The target is the CRISPR-associated protein Cas8a1/Cst1, subtype I-B/TNEAP, from Thermoanaerobacter sp. YS13.

Target sequence: MDEKWLWKMYFFGQELKKKFLSSKAENKITSLAYRLISALRIGDVNTFMNLIIRTYMSYNMEVPALFVSCINDRDNFCALGYSFVNGLLGTKKDEGVENSEEVVDNE

Starting nanobody, numbered sequentially along the chain: QVQLVESGGGLVRPGGSLRLSCAASGSTGSFLLMGWYRQAPGKQRELVARILDGGGTNYADSVKGRFTISRDNAKNAVYLQMNSLKPEDTAVYYCNAYESGRNFNYYWGQGTQVTVSS

The two are predicted to dock like this:
Amino acid sequence: MDEKWLWKMYFFGQELKKKFLSSKAENKITSLAYRLISALRIGDVNTFMNLIIRTYMSYNMEVPALFVSCINDRDNFCALGYSFVNGLLGTKKDEGVENSEEVVDNE
Amino acid sequence: QVQLVESGGGLVRPGGSLRLSCAASGSTGSFLLMGWYRQAPGKQRELVARILDGGGTNYADSVKGRFTISRDNAKNAVYLQMNSLKPEDTAVYYCNAYESGRNFNYYWGQGTQVTVSS
């Protein structure tokens, strides 16, 4: 698995977090993250993606094609999905984690 | 392999109505999200409407109140009722679907022309 995909998924999570914050819906972040983690724990790609698509739709967003490609990497689904959830929660300490400005246009 | 086949396009006068249909064949899973996009000559493709398998909908602002999306999950079909058509609705309309199953995949139809003109 290319480590840049973990970074990209983390930044997709942060981008969604910004939408929750700008919509004054930050109280829904933890609830969504919990539901996503529950799907990840059992490898339930369909439930995970249903939650993602419904959420993006409610903010008039499209799920990026790269996100879908990452999720279709079945061997790495949990790692990639968890990286998205960490971005959504903002829970990782970023020491040694690359900043997002260099991830753009690699795809 | 999944194929999306659109129908119902045509020529209509301003203020008229059309109903677009799209049926999916060859599915190995179910369609979580189905929808319609359009592309006018010289413009980027834009979302028109999309609908989840449970019925939640999303519309472009330019079509709200005039267009209604619906679906028949048993037939793997999606429909777009277009009322109060305007010349600016002229475009090729594309059906789109997200299939959930072993993998998630996008599919696009070949498009159907809608022309709104006097």

All structures and binding outcomes here are computed predictions, and none comes from an experiment.

## Variant 1: L32M/L52D

The binder's Leu32, in CDR1, rests against the target's Asn50 and Ile53, while Leu52, in CDR2, lies against its Arg54 and Met57. With both replaced, predicted binding is weaker. The model cannot place the variant reliably, so no contacts explain the loss. The starting design remains the current lead.

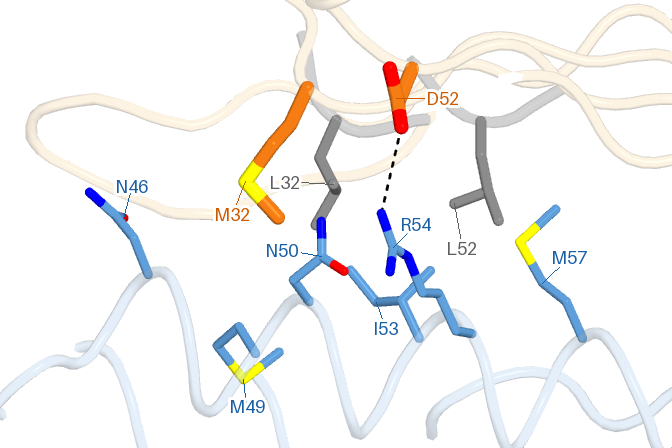
L32M/L52D near target Asn50, Ile53, Arg54 and Met57, with old side chains gray, new ones orange and target residues blue. The close-ups each come from a single predicted structure, whose polar contacts are dashed; the text goes by what most predictions agree on, which may be fewer bonds.

## Variant 2: L32I/R102N

Leu32 becomes its branched isomer, and Arg102 of CDR3, which only grazes the target's Arg74, becomes asparagine. Predicted binding is essentially unchanged, and the current lead stands. Ile32 keeps the contact with target Ile53 but loses Asn50, and Asn102 still just brushes Arg74. Preserving the hydrophobic contact may be enough here.

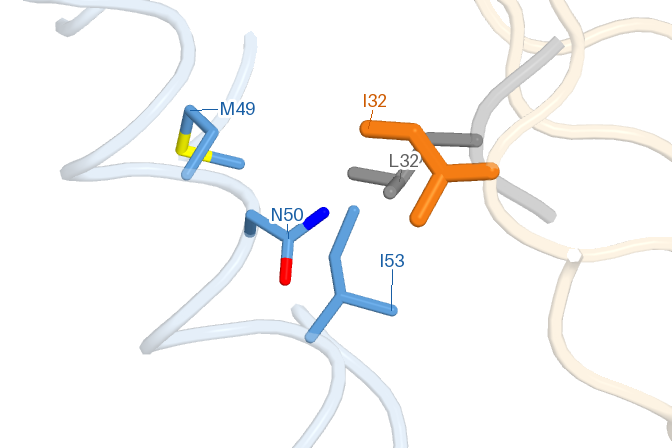
L32I beside target Met49, Asn50 and Ile53.

## Variant 3: R102M/F104V

Arg102 changes along with Phe104, whose ring sits against the target's Val45, Asn46 and Met49 and whose backbone hydrogen-bonds to its Asn72. The pair is expected to hurt and is dropped. No dependable pose emerges. Valine may be too short to cover the same surface, though its effect is not isolated.

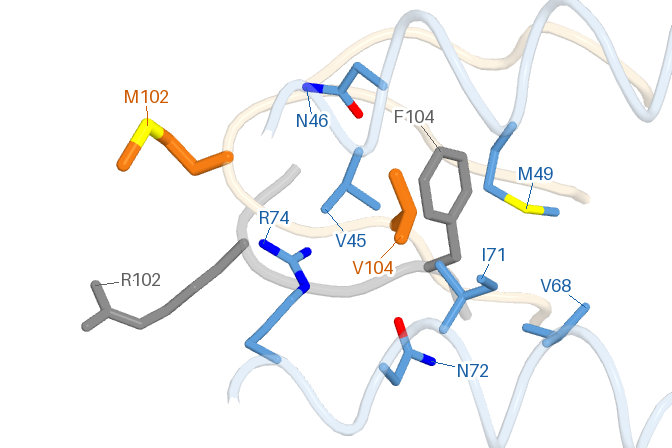
R102M/F104V with target Val45, Asn46, Met49, Asn72 and Arg74.

## Variant 4: N58S/R102S

Serines replace the peripheral Arg102 and CDR2's Asn58, which touches the target's Met57 and hydrogen-bonds to its Asn60. This is a poorer predicted binder, so neither is kept. Its position on the target is uncertain, but the shorter Ser58 might fall short of both partners.

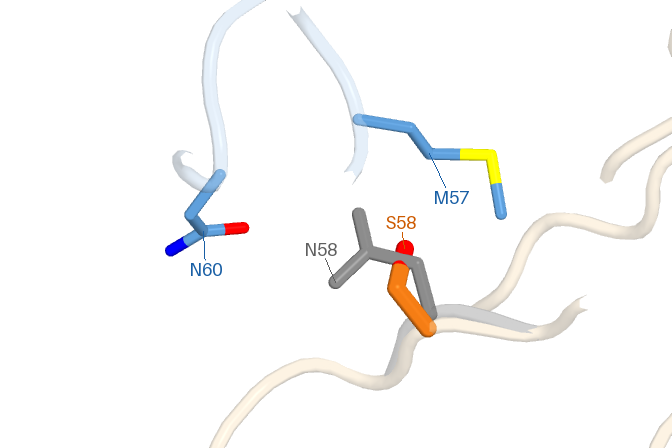
N58S near target Met57 and Asn60, with the variant overlaid on the earlier design's pose.

## Variant 5: R50T/N58L

The binder's Arg50 lies along target Met57 and hydrogen-bonds to the backbone of Met61, while Asn58 contacts Met57 and Asn60. Changing both brings a large predicted loss, and the current lead stays. The pose is unreliable. Threonine lacks arginine's reach and leucine's side chain cannot hydrogen-bond, so two polar links to one target loop are probably gone.

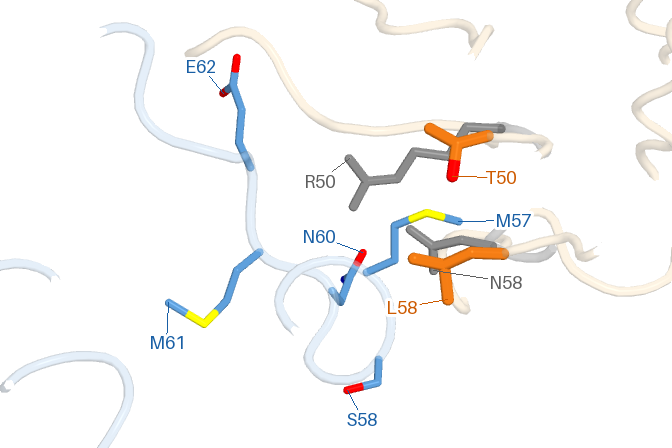
R50T/N58L beside target Met57, Asn60 and Met61.

## Variant 6: L33M/N58W

Methionine replaces Leu33, which leans on the target's Ile53, and tryptophan replaces Asn58, the partner of its Met57 and Asn60. The combination is computed to be unfavorable and is set aside. No binding geometry can be trusted, though an indole ring is plausibly a poor substitute for a small amide.

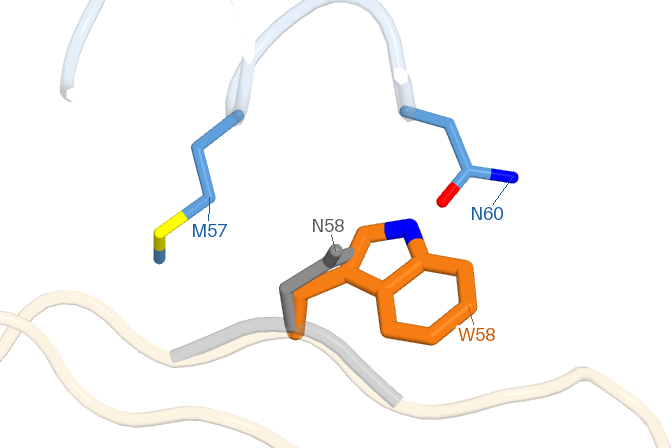
N58W near target Met57 and Asn60, superposed on the earlier design's pose.

## Variant 7: L32M/S100L

Leu32, next to the target's Asn50 and Ile53, changes together with Ser100, which skims its Asn46. Predicted binding is weaker, leaving the current lead in place. The model settles on no clear arrangement. Leucine may be awkward beside the polar Asn46, but L32M could equally be responsible.

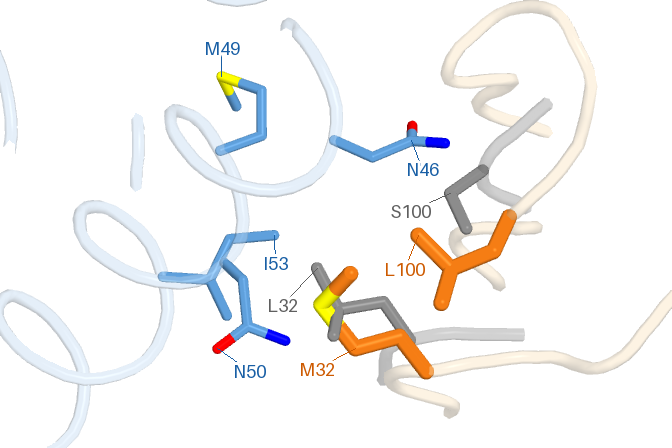
L32M/S100L with target Asn46, Met49, Asn50 and Ile53.

## Variant 8: L52D/F104H

Aspartate replaces Leu52, which lies against the target's Arg54 and Met57. Histidine replaces Phe104, which covers its Val45, Asn46 and Met49. The result is a large predicted gain, and this variant becomes the current lead.

Asp52 forms a salt bridge with Arg54 while still touching Met57. His104 keeps the old contacts, including the backbone bond to target Asn72, reaches Ile71 and adds a hydrogen bond to Asn46. Elsewhere, the binder's Leu33 now meets Met57, and its Tyr98 settles against Ile53 and Val68. Histidine probably suits this partly polar patch because it is both a flat ring and a hydrogen-bonding group. L52D was also in variant 1, a predicted loss, so the salt bridge alone is no guarantee.

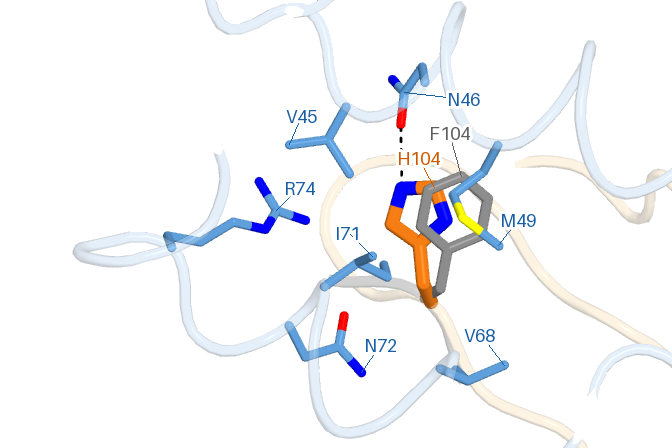
F104H among target Val45, Asn46, Met49, Ile71 and Asn72.

## Variant 9: L33F/N105D

In the current lead, Leu33 touches the target's Ile53 and Met57, and Asn105 makes only glancing contact with its Val68 and Asn72. Replacing them makes predicted binding much weaker, and both changes are discarded. With no trustworthy pose, one can only suspect crowding by the ring or the cost of a charge near Val68.

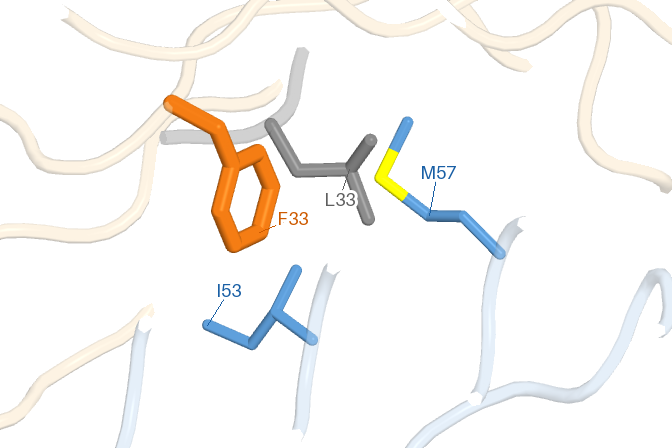
L33F beside target Ile53 and Met57.

## Variant 10: D53W/G54Y

Aromatic residues replace the binder's Asp53, salt-bridged to target Arg54, and Gly54, at the fringe of that same arginine. They are expected to hurt badly and are not kept. Trp53 finds no lasting partner, and Tyr54 only brushes target Asn50. Asp52 also loses its salt bridge, Leu33 leaves Met57 and Tyr106 leaves target Ala65. The added bulk seems to unsettle contacts well beyond CDR2.

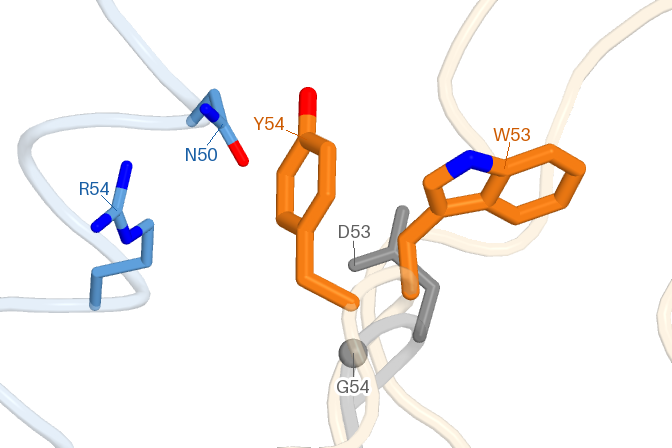
D53W/G54Y near target Asn50 and Arg54.

## Variant 11: R50N/Y106L

Arg50 contacts the target's Met57 and Met61 backbone. Tyr106 hydrogen-bonds to the backbone of its Val63 and rests against Val63, Ala65 and Val68. This variant is a far poorer predicted binder, so the current lead holds. Its placement is unresolved, but both replacements are shorter, and leucine has no hydroxyl, so two links to the target's backbone may be lost.

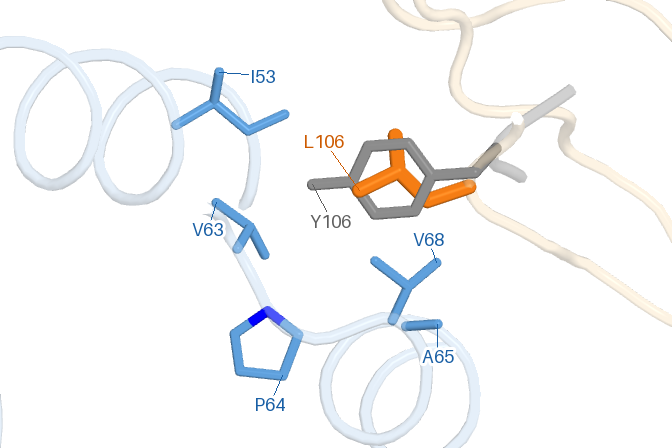
Y106L with target Val63, Ala65 and Val68.

## Variant 12: D53E/Y98L

Asp53, paired with the target's Arg54, grows by one carbon, and leucine replaces Tyr98, which lies against its Ile53 and Val68. A large predicted loss follows, and the pair is dropped. Glu53 hydrogen-bonds to target Asn50 instead of pairing with Arg54, while Leu98 keeps both of tyrosine's partners. Leu32 loses Asn50, Asn58 loses Met57, and His104 no longer rests against Asn46. These scattered losses suggest a shifted fit, which either change could cause.

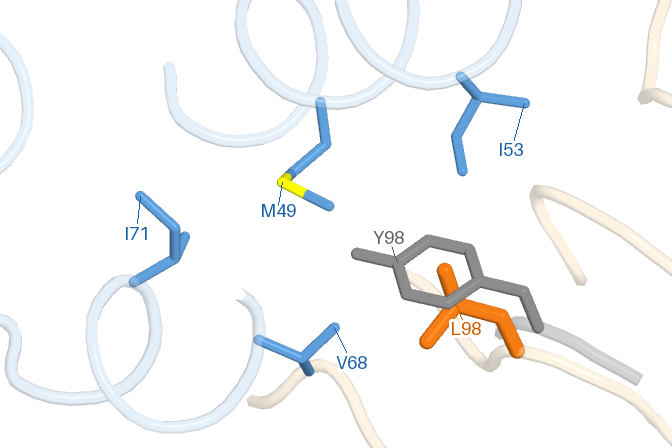
Y98L with target Met49, Ile53, Val68 and Ile71.

## Variant 13: G54Q/S100K

Long polar side chains replace Gly54 and Ser100, which lightly touch the target's Arg54 and Asn46, respectively. The changes are computed to be unfavorable and are left behind. Gln54 does lie against Arg54, and Lys100 hydrogen-bonds to target Asn50, so the contacts do not explain the outcome. Immobilizing flexible side chains may cost more than these contacts return.

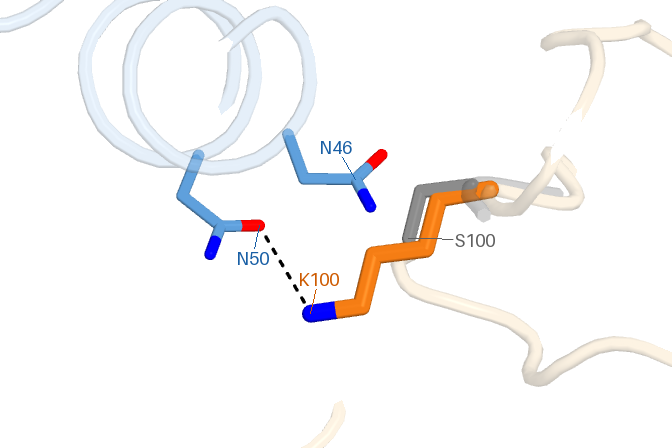
S100K near target Asn46 and Asn50.

## Variant 14: G54M/Y98W

Both Gly54, at the edge of target Arg54, and Tyr98, against target Ile53 and Val68, become larger. Predicted binding is much weaker, and the current lead is retained. The model gives no convincing complex. Tryptophan may overfill its space, or the CDR2 turn may need glycine's flexibility.

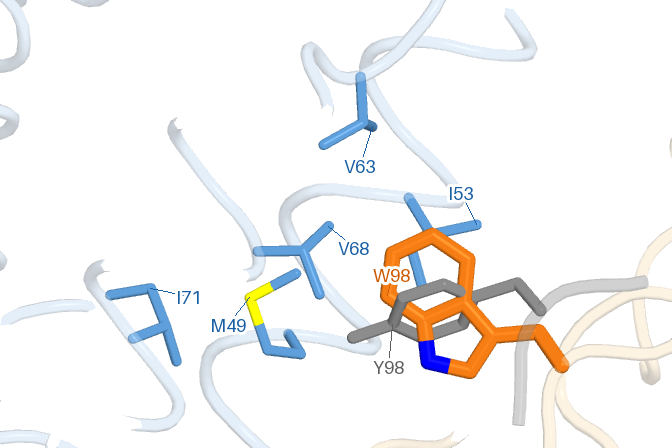
Y98W with target Ile53, Val63 and Val68.

## Variant 15: L33F/D53E

This variant alters Leu33, which touches the target's Ile53 and Met57, and Asp53, the partner of its Arg54. The predicted loss is large, so neither change goes forward. No reliable pose is available. Each change has now accompanied a large predicted loss with two different partners, which casts suspicion on both without isolating either.

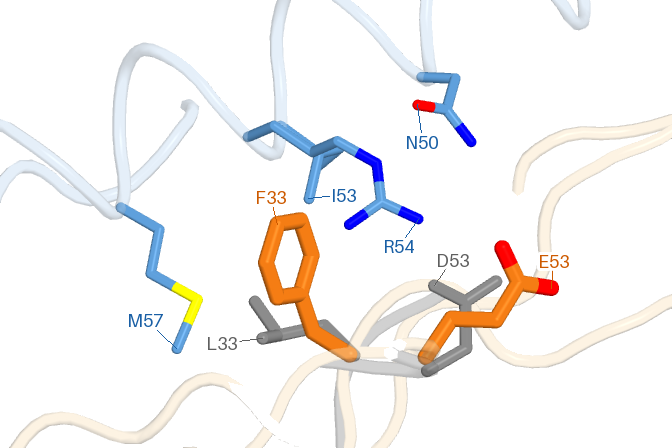
L33F/D53E near target Asn50, Ile53, Arg54 and Met57, overlaid on the earlier design's pose.

## Variant 16: L32M/D53G

Methionine replaces Leu32, beside the target's Asn50 and Ile53, and glycine replaces Asp53, which is salt-bridged to its Arg54. Predicted binding is stronger, and this variant becomes the current lead.

Met32 stretches along the target helix, touching Asn46, Met49, Asn50 and Ile53. Gly53 makes no persistent contact. Leu33 and Asp52 both lose Met57, and Tyr106 loses Ala65. Methionine's reach may outweigh these losses, but L32M was also in variants 1 and 7, both predicted losses. Any benefit therefore seems to depend on its surroundings, perhaps a more flexible CDR2 or the presence of His104. The Asp53 salt bridge appears dispensable in this setting.

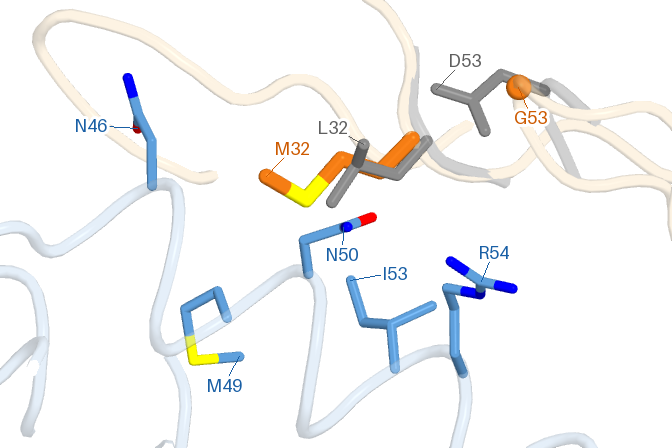
L32M/D53G with target Asn46, Met49, Asn50, Ile53 and Arg54.

## Variant 17: R50K/G101D

Lysine replaces Arg50, still in contact with the target's Met57 and Met61 backbone, and aspartate replaces Gly101, which grazes its Asn46 and Arg74. Together they are expected to hurt severely and are not adopted. The pose is uncertain. Lysine keeps the charge, so arginine's flat, hydrogen-bonding guanidinium group may be what matters, although Asp101 could also strain CDR3.

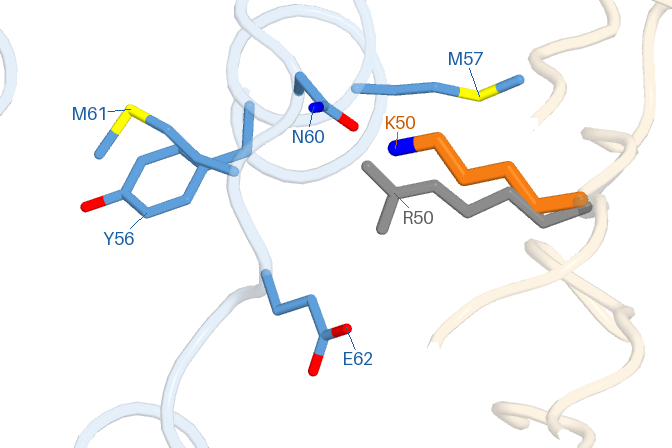
R50K near target Met57 and Met61, superposed on the earlier design's pose.

## Variant 18: M32I/R50W

Isoleucine replaces Met32, which spans the target helix from Asn46 to Ile53, and tryptophan replaces Arg50, beside target Met57 and Met61. This is a much poorer predicted binder, and the current lead stays. It cannot be positioned with confidence. Isoleucine was tolerated in variant 2, whereas every variant lacking Arg50 shows a large predicted loss, making R50W the likelier cause.

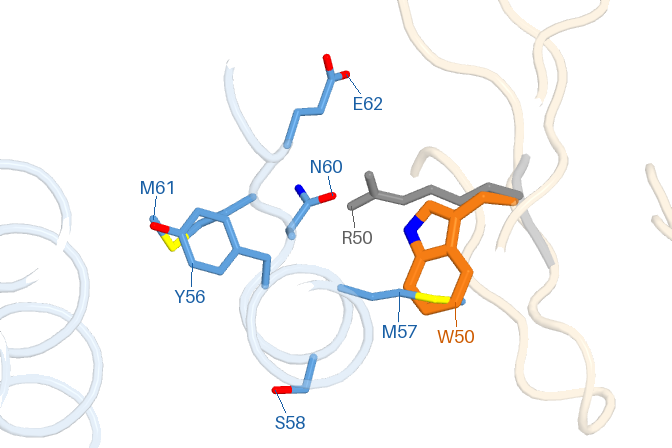
R50W near target Met57 and Met61, overlaid on the earlier design's pose.

## The final design

The best design overall is variant 16, carrying L32M/L52D/D53G/F104H. Its predicted binding is much stronger than that of the starting nanobody, and the modelled interface is moderately confident.

Final sequence: QVQLVESGGGLVRPGGSLRLSCAASGSTGSFMLMGWYRQAPGKQRELVARIDGGGGTNYADSVKGRFTISRDNAKNAVYLQMNSLKPEDTAVYYCNAYESGRNHNYYWGQGTQVTVSS

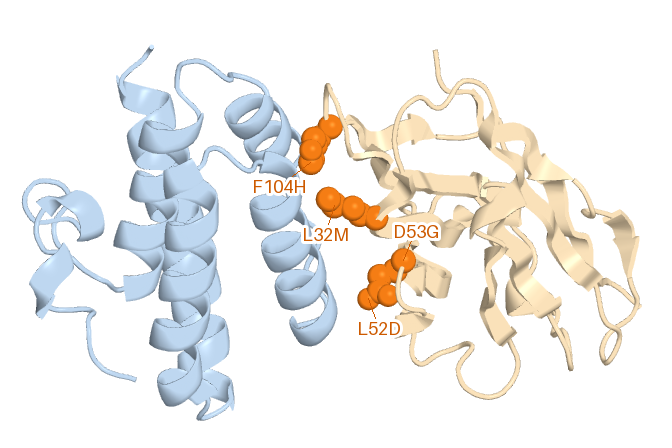
The final complex, with the target pale blue, the binder pale orange and the side chains that differ from the start as orange spheres.

## What the predictions favor

The target offers a largely hydrophobic helical surface edged with polar groups. The predictions favor covering its Met49 and Ile53 region with a flexible methionine at binder position 32, supported by Leu33 and by Tyr98, which also reaches target Val68. At position 104 they favor histidine, a ring that can lie against target Val45, Met49 and Ile71 while hydrogen-bonding to Asn46.

The target's loop from Met61 to Val63 calls for hydrogen-bond partners. The binder's Arg50 bonds to the Met61 backbone, framework Tyr37 to Glu62, and Tyr106 to the Val63 backbone. Arg50 and Asn58 also lie against target Met57. In CDR3, the backbones of Arg102 and His104 bond to target Arg74 and Asn72, respectively.

Near target Arg54, the predictions favor small residues: Asp52, Gly53 and Gly54. Asp52 arrived with a salt bridge, though that is not among the final model's firm contacts.

The changes to avoid are replacing Arg50, even with lysine, enlarging binder positions 33, 53, 54 or 100, and swapping out Asn58, Tyr98 or Tyr106. All changes were tried in pairs, so these preferences are inferences, and a residue that suits one combination may not suit another.